Substitutions in an antibody Fv directed at a Dysgonomonas DUF2786 protein

The target is a DUF2786 domain-containing protein from Dysgonomonas, possibly a single domain of it: MTKSDLIRKIKLILKHDNINKAENAGAKQGLEKALEILESNQRDLSGLDELDTTQAKAIAKFAIDFNNMKHNGEFFVALGESIEGKVPDEQFYKKLWKIMDEQNKKS

The starting antibody Fv is: VH: QVQLQQPGAELVQPGTSVRLSCKASGYTFTRYDMHWVKQRPGQGLEWIGEIIPEIDKINYNEKFKTKATLTVDKSSSTAYMQLSSLTSEDSAVYYCTRLDYDTNALDYWGQGTLVTVSA VL: DIQMTQSPASLSASVGETVTITCRASGNIGKYLAWYQQKQGKSPQLLVYNANNLADGVPSRFSGSESGTQYSLKINSLQPEDFGSYYCQHSRYSSSTFGSGTKLELK

Here is the predicted structure of the unmutated complex.
């Protein structure tokens, strides 16, 4: 998907009522940071340590990886479906764990 | 070629309701949010709320939550705002305007509907 | 809720002068600030989006800037067509607020 399409999709997720549920606080923070990263075309890891949760950091890093052309943005589609209640929370956590595993291999 | 068509004026009686229309054309209706804005004569702009057709979500300014009701008809690309229990404080121009996600701003505005609540 | 404090409320200036209008946000809105011009009897028109980007067709004598929670609209070398009212607006996700407006009158 294009960066413009991805940015629009993230903004729609942030407008969904479920984003305000306590279980989604980390996702909300991560998506807000992801928008900043995508709109600025940030390609380095600066500012990630300011985020409160591992979930928020992983989501923000996925935006950096998108800017570095490392994937097509399908993670954000799956995250949006999980927040909207279309994909079980287990499937969301499974995808998050996959990203965290990829991060550990790079470190 | 983007147009937001609003009727020019509505003359209404106190205590009644009115439904204002905003007919959109020249773009894909569901890809943009519709916003409504109030302006009393000689006064500033006041945000009433937004309706998001793609996810069927409405966000109101708390001040207007009991005054205004926002709806859309996707098949006719038309947004509506109903104003209830009209008083003289509701006499104003009401604009519909669309939000562009790339700019985060209200890029096209209707011409406005002048609502006059007469005794 | 974020409040927008706009100043001055009115301003008189001559053709060729440079003027600055300011808005201060009561909280962090990042770059989610726009400026609009409204001429007498007309609908508002977008001038600046994301704090410092000119909308299409807006003359380069207009510029926007930000510093912390303070946002400015600068108009260099005023022209007769620049008189009217100016409004700032924040629009971060699910809420929006307009500033109180600035009426710019040409002498």
């Amino acid at each position: 998907m294009t960066k413009s399409d991805l940015i629009r999709k993230i903004k729609l997720i942030l407008k969904h009522d479920n984003i305000n549920k306590a279980e989604n606080a980390g996702a909300k923070q991560g998506l807000e940071k992801a928008l900043e990263i995508l709109e600025s075309n940030q390609r380095d890891l600066s500012g990630l340590d300011e985020l409160d949760t591992t979930q928020a950091k992983a989501i923000a890093k996925f935006a950096i990886d998108f800017n570095n052309m490392k994937h097509n943005g399908e993670f954000f589609v799956a995250l949006g479906e999980s927040i909207e209640g279309k994909v079980p929370d287990e499937q969301f956590y499974k995808k998050l764990w996959k990203i965290m595993d990829e991060q550990n291999k790079k470190s | 070629q983007v147009q937001l068509q609003q009727p020019g004026a509505e003359l209404v009686q106190p205590g009644t309701s009115v439904r204002l229309s905003c007919k959109a054309s020249g773009y894909t209706f569901t890809r943009y949010d519709m916003h409504w804005v109030k302006q009393r004569p000689g006064q500033g702009l006041e945000w009433i709320g937004e309706i998001i057709p793609e996810i069927d979500k409405i966000n109101y300014n708390e001040k207007f939550k009991t005054k205004a009701t926002l709806t859309v008809d996707k098949s006719s690309s038309t947004a509506y705002m109903q104003l209830s229990s009209l008083t003289s404080e509701d006499s104003a121009v009401y604009y519909c305007t669309r939000l562009d996600y790339d700019t985060n701003a209200l890029d096209y505005w209707g011409q406005g509907t002048l609502v006059t609540v007469s005794a | 809720d974020i409040q927008m404090t706009q100043s001055p409320a009115s301003l008189s200036a001559s053709v060729g002068e440079t003027v600055t209008i300011t808005c201060r946000a009561s909280g962090n809105i990042g770059k989610y600030l726009a400026w609009y011009q409204q001429k007498q009897g007309k609908s508002p028109q977008l001038l600046v989006y994301n704090a410092n980007n000119l909308a299409d067709g807006v003359p380069s004598r207009f510029s926007g800037s930000e510093s912390g929670t303070q946002y400015s609209l600068k108009i260099n070398s005023l022209q007769p067509e620049d008189f009217g009212s100016y409004y700032c607006q924040h629009s971060r996700y699910s809420s929006s607020t307009f500033g109180s407006g600035t009426k710019l009158e040409l002498k």

Residues are numbered sequentially along each chain. The site is largely helical and centres on target Arg8, Lys11, Leu12 and Lys15. Heavy-chain Tyr101 lies against all four, heavy-chain Glu54 pairs with target Arg8, and heavy-chain Asp33 and Glu50 pair with target Lys15. Light-chain Tyr93 covers target Leu14, Glu32 and Leu35. All structures and effects on binding are computed estimates, presumably reasonable but not measured.

Round 1 combines heavy-chain Arg31Tyr, Ile55Ser and Tyr101Asp, under which the interface is predicted to become much weaker. Heavy-chain Arg31 originally forms a salt bridge with target Asp5, which tyrosine cannot make, and a short aspartate offers little of the Tyr101 ring's surface. The variant cannot be placed reliably on the target, so these causes are inferred.

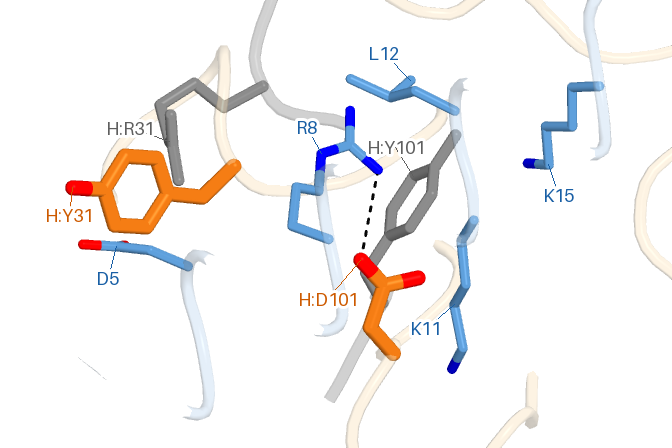
Heavy-chain Tyr101Asp and Arg31Tyr near target Asp5, Arg8 and Lys11, with old side chains gray, new ones orange and target residues blue. These views use one predicted model apiece and draw its polar contacts as dashes; a bond that most other predictions lack is treated as absent in the text.

Under heavy-chain Asp33Asn and Ile52Leu with light-chain Arg92Pro, in round 2, predicted binding is far worse. No dependable complex emerges. Asparagine removes a charge facing target Lys15, and proline may distort the loop carrying light-chain Tyr93.

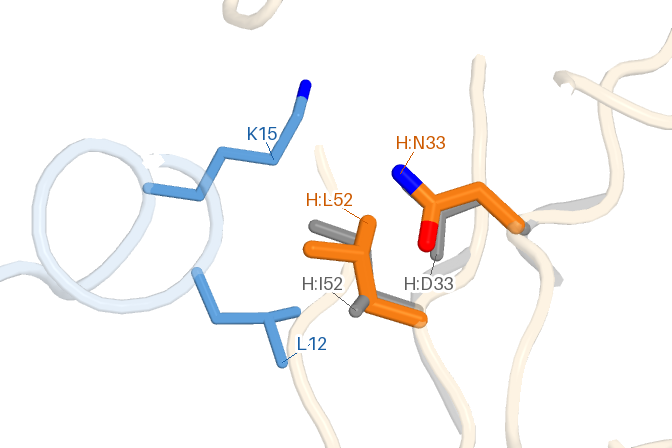
Heavy-chain Ile52Leu and Asp33Asn beside target Leu12 and Lys15.

Should round 3's heavy-chain Glu50Gln and light-chain Arg92Lys and Tyr93Asp be adopted, the target is expected to be held much more weakly. The binding geometry becomes uncertain. One plausible cost is exchanging an aromatic ring for a carboxylate beside the target's two leucines and acidic Glu32.

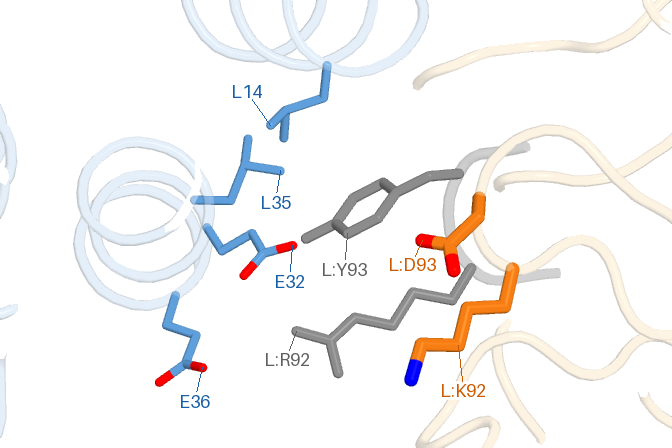
Light-chain Tyr93Asp and Arg92Lys beside target Leu14, Glu32 and Leu35.

The round 4 variant, heavy-chain Ile55Lys with Asp102Glu, is about equal to the running best in predicted binding. The lysine meets target Leu12 and pairs with Glu84, but nearby target Lys86 may offset that gain. The glutamate preserves a hydrogen bond to target Ser4. The starting design is retained.

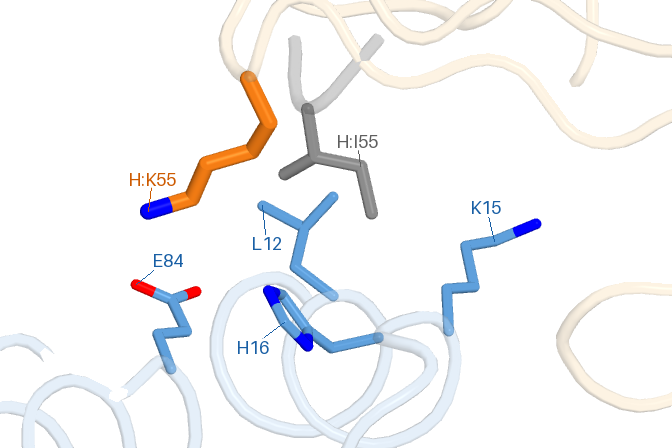
Heavy-chain Ile55Lys with target Leu12 and Glu84.

For light-chain Ser91His and Arg92Lys, in round 5, the prediction is improved binding. Lys92 forms a salt bridge with target Glu32, which the arginine only grazed, while His91 brushes target Lys15. The new charge pair may outweigh the lost hydrogen bond from heavy-chain Asn104 to target Lys11. Both substitutions are carried forward.

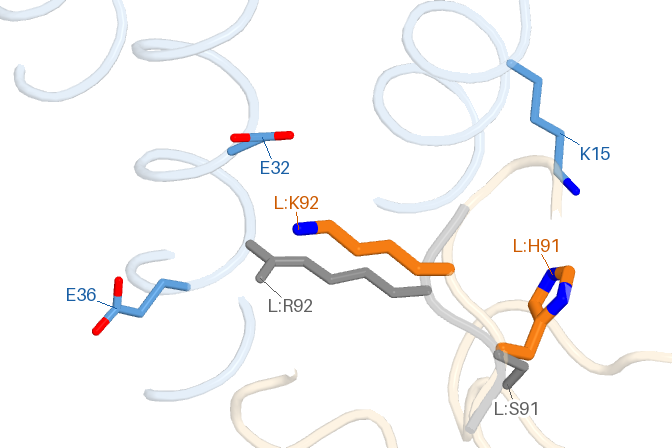
Light-chain Arg92Lys and Ser91His with target Lys15 and Glu32.

Under round 6's heavy-chain Arg31Pro and Tyr101Gln and light-chain Tyr93Val, the modelled interface becomes weaker. Proline gives up the salt bridge to target Asp5, glutamine loses target Leu12 and Lys15, and valine no longer reaches target Glu32 or Leu35. Several new polar contacts appear but apparently fail to compensate, and the running best stands.

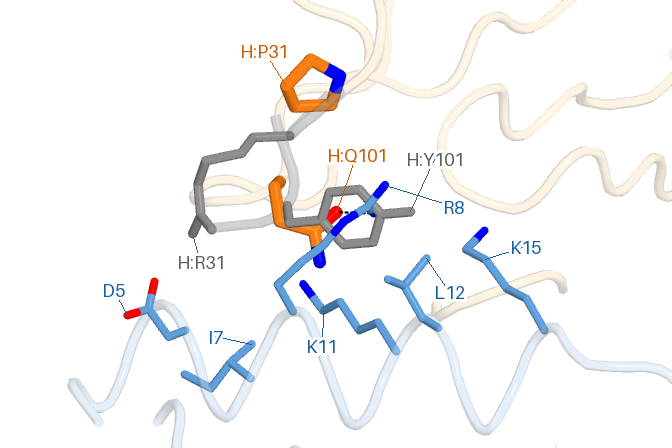
Heavy-chain Tyr101Gln and Arg31Pro near target Asp5, Arg8 and Lys11.

With heavy-chain Ile52Leu, Tyr101His and Asp102Leu, in round 7, computed binding is far worse. Leu52 still meets target Lys15, but the smaller histidine ring stops packing against target Lys11 and Lys15. Leu102 trades a hydrogen bond for packing at target Ser4 and Ile7. Two backbone hydrogen bonds to target Arg8 and the bridge to Glu32 also disappear, suggesting a general loosening.

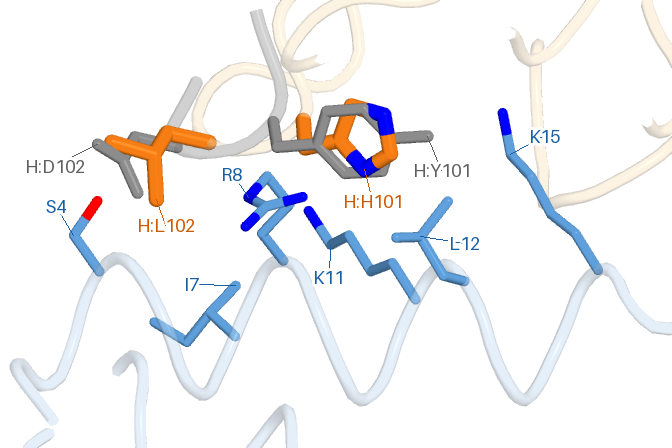
Heavy-chain Tyr101His and Asp102Leu near target Ser4, Ile7, Arg8 and Leu12.

Should heavy-chain Glu50Asp and light-chain Tyr93Trp be adopted, in round 8, the target is predicted to be held more tightly. The larger indole lies against target Lys11 and Lys15 as well as Leu14 and Leu35, and hydrogen-bonds to Glu32. The shorter aspartate loses its bridge to target Lys15, but heavy-chain Ile55 and Lys57 and light-chain His91 gain contacts there, which probably helps compensate. Both substitutions join the running best.

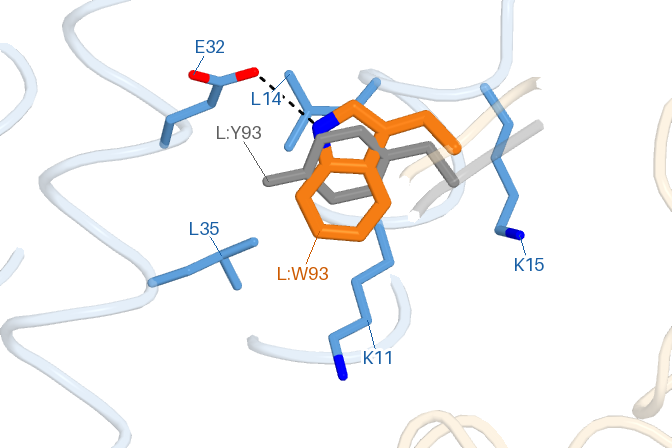
Light-chain Tyr93Trp among target Lys11, Leu14, Lys15, Glu32 and Leu35.

The round 9 variant, heavy-chain Asp102Asn and Thr103Tyr with light-chain His91Gln, is a stronger predicted binder than the running best. Asn102 rests against target Ser4 and hydrogen-bonds to its backbone. Tyr103 makes no lasting contact, and Gln91 drops the bond to target Lys15. Light-chain Tyr32, however, now packs against target Lys11 and Glu39, so part of the benefit may be indirect. All three are kept.

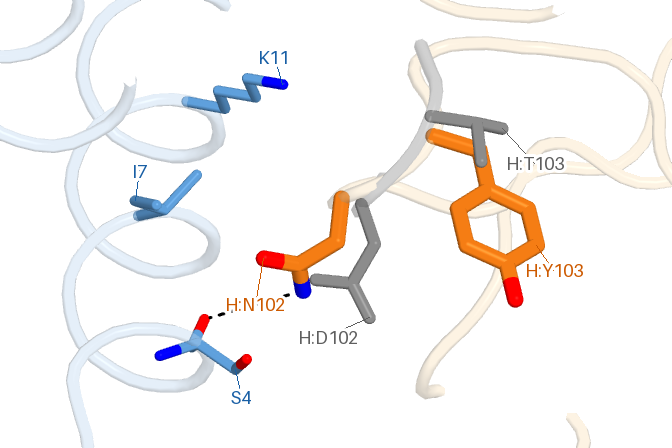
Heavy-chain Asp102Asn and Thr103Tyr near target Ser4, Ile7 and Lys11.

For heavy-chain Asp33Gly and Leu99Arg, in round 10, the prediction is greatly weakened binding. No reliable arrangement is found. Removing an acidic partner of target Lys15 while adding a positive charge nearby probably makes that lysine hard to accommodate.

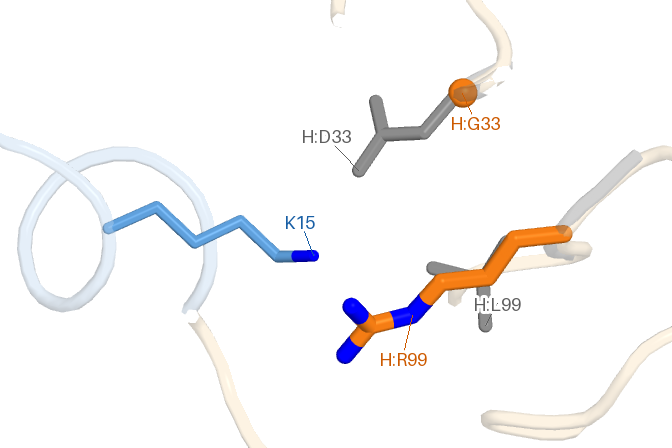
Heavy-chain Leu99Arg and Asp33Gly, overlaid on the earlier pose, beside target Lys15.

Under heavy-chain Asp33Gln and Tyr101Lys, in round 11, the interface is expected to become much weaker. The complex is poorly defined. Glutamine cannot keep the salt bridge to target Lys15, and the new lysine is likely repelled by the basic patch that tyrosine covered.

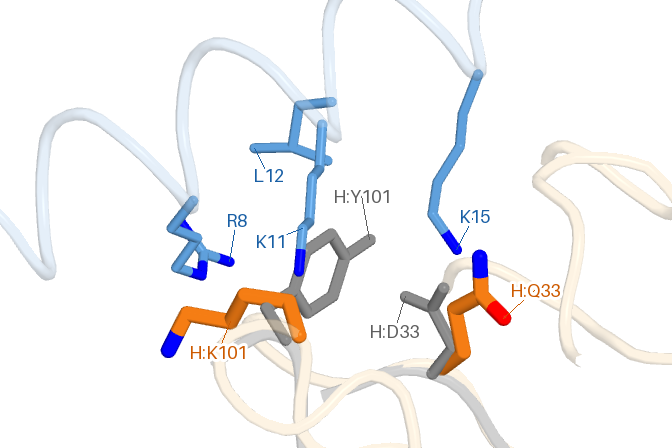
Heavy-chain Tyr101Lys and Asp33Gln, overlaid on the earlier pose, near target Arg8, Lys11 and Lys15.

With round 12's heavy-chain Thr30Trp, Glu54Gly and Asn104Lys, modelled binding is far worse. The new contacts cannot be assigned. Glycine removes a side chain that engaged target Arg8 and Leu12, while added bulk near Arg8 and positive charge near target Lys11 may also hurt.

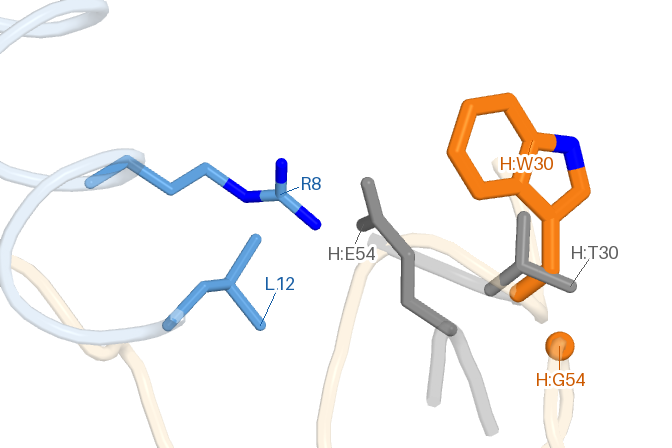
Heavy-chain Thr30Trp and Glu54Gly, overlaid on the earlier pose, beside target Arg8 and Leu12.

Should heavy-chain Tyr101Met and light-chain Tyr32Leu be adopted, in round 13, the predicted hold on the target is much weaker. The variant finds no convincing placement. Both tyrosines lay against target Lys11, and the light-chain one also hydrogen-bonded to target Glu39, suggesting that hydrophobicity alone cannot replace this pair.

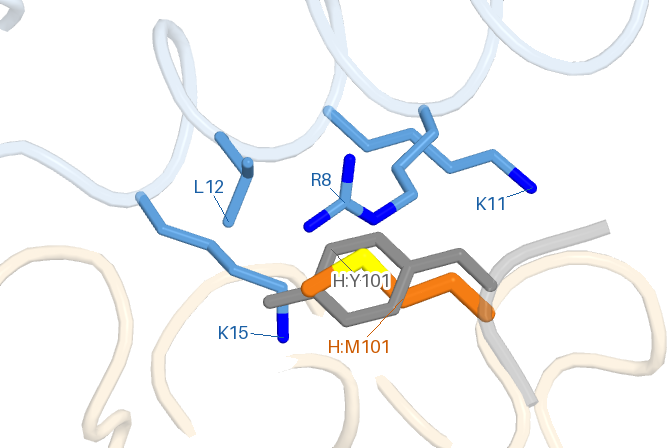
Heavy-chain Tyr101Met with target Arg8, Lys11, Leu12 and Lys15.

The round 14 variant, heavy-chain Arg31Asp with Lys57Thr, is computed to be a far weaker binder than the running best. Aspartate turns a like-charge encounter with target Arg8 into a salt bridge, but forfeits target Asp5. Threonine loses the bridge to target Asp17 and the bond to the Lys15 backbone. The target's acidic flanks thus appear to matter alongside its basic centre.

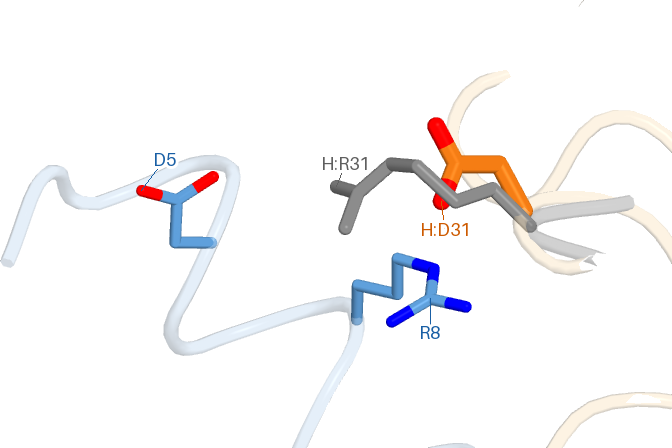
Heavy-chain Arg31Asp beside target Asp5 and Arg8.

For heavy-chain Asn102Thr and light-chain Lys92Phe, in round 15, the prediction is sharply weakened binding. Threonine only skims target Ser4, losing the backbone bond, and phenylalanine gives up an already faint contact with target Glu32. Light-chain Tyr32 also loses its packing, which may explain more of the drop than the local changes do.

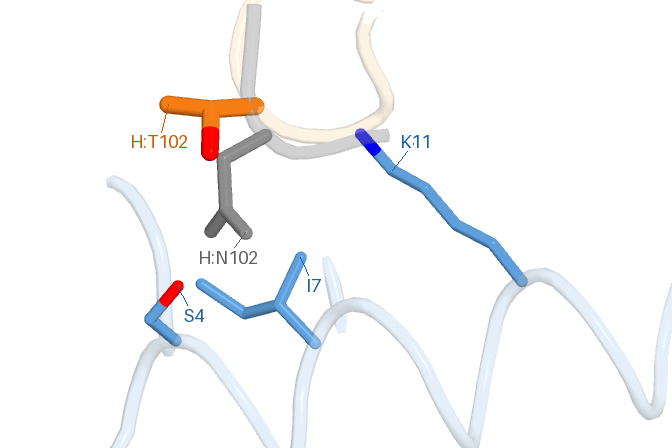
Heavy-chain Asn102Thr near target Ser4, Ile7 and Lys11.

Under round 16's heavy-chain Arg31Ala, Asp33Glu and Ile52Leu, the predicted interface becomes much weaker. No trustworthy structure results. Alanine cannot pair with target Asp5, and the two conservative substitutions may disturb a close fit around target Lys15.

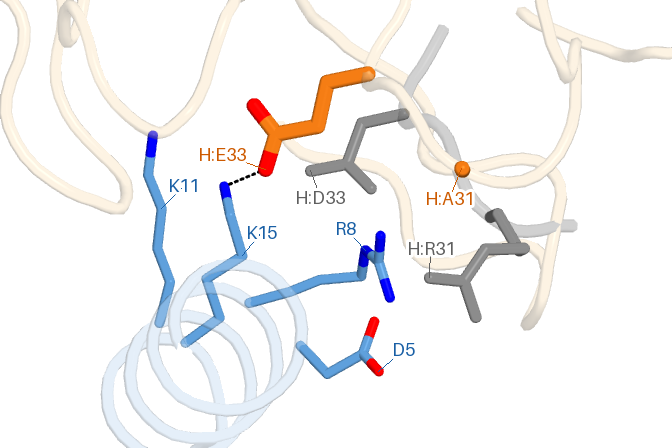
Heavy-chain Arg31Ala and Asp33Glu near target Asp5, Arg8 and Lys15.

With heavy-chain Thr30Ala and Ile55Val, in round 17, predicted binding is worse. Alanine, like threonine, merely grazes target Arg8. The shorter valine loses target Lys15, while heavy-chain Glu54 and Lys57 lose packing with target Leu12 and Asp17, respectively, so isoleucine may help seat this loop.

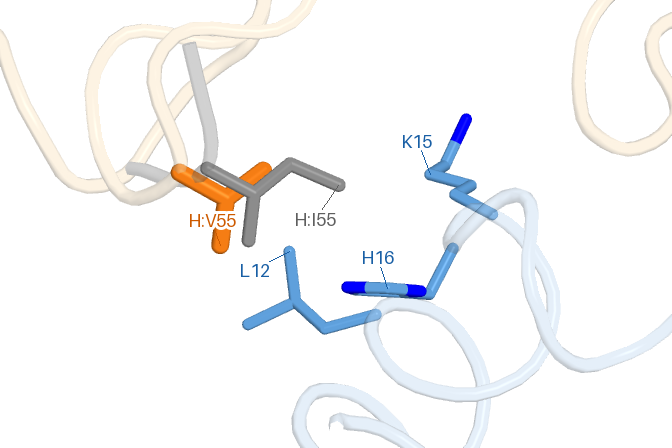
Heavy-chain Ile55Val beside target Leu12, Lys15 and His16.

The overall best is the round 9 design, predicted to bind far better than the start, with a confidently modelled interface. It carries heavy-chain Glu50Asp, Asp102Asn and Thr103Tyr and light-chain Ser91Gln, Arg92Lys and Tyr93Trp.

Its sequence is: VH: QVQLQQPGAELVQPGTSVRLSCKASGYTFTRYDMHWVKQRPGQGLEWIGDIIPEIDKINYNEKFKTKATLTVDKSSSTAYMQLSSLTSEDSAVYYCTRLDYNYNALDYWGQGTLVTVSA VL: DIQMTQSPASLSASVGETVTITCRASGNIGKYLAWYQQKQGKSPQLLVYNANNLADGVPSRFSGSESGTQYSLKINSLQPEDFGSYYCQHQKWSSSTFGSGTKLELK

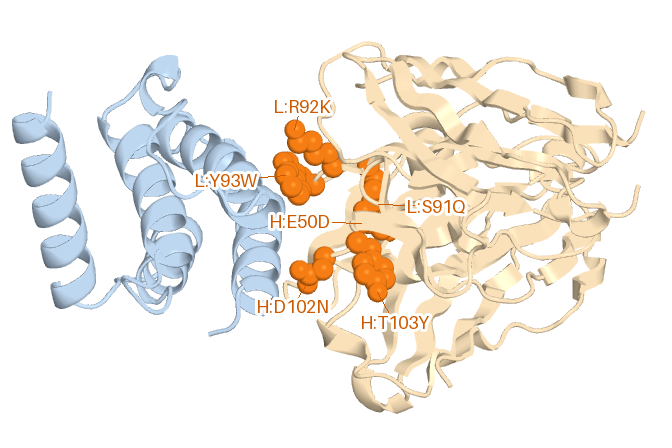
The final complex, with the target pale blue, the binder pale orange and side chains that differ from the start as orange spheres.

The predictions favor large aromatic side chains across the target's helical face, although no substitution is tested alone and individual roles remain inferences. Heavy-chain Tyr101 covers target Arg8, Lys11, Leu12 and Lys15, light-chain Trp93 covers target Leu14 and Leu35, and light-chain Tyr32 engages target Lys11 and Glu39. Around these, they favor matched charges: heavy-chain Asp33 and Glu54 for target Lys15 and Arg8, and heavy-chain Arg31 and Lys57 for target Asp5 and Asp17. Heavy-chain Ile52 and Ile55 supply nonpolar packing at target Lys15, and heavy-chain position 102 appears to suit a hydrogen-bonding partner for target Ser4. The salt bridge from heavy-chain position 50 seems dispensable. The predictions disfavor combinations that shrink or remove the aromatic rings, replace heavy-chain Asp33 even with glutamate, strip the flanking salt bridges, or put positive charge at heavy-chain positions 99, 101 or 104, facing the target's lysines.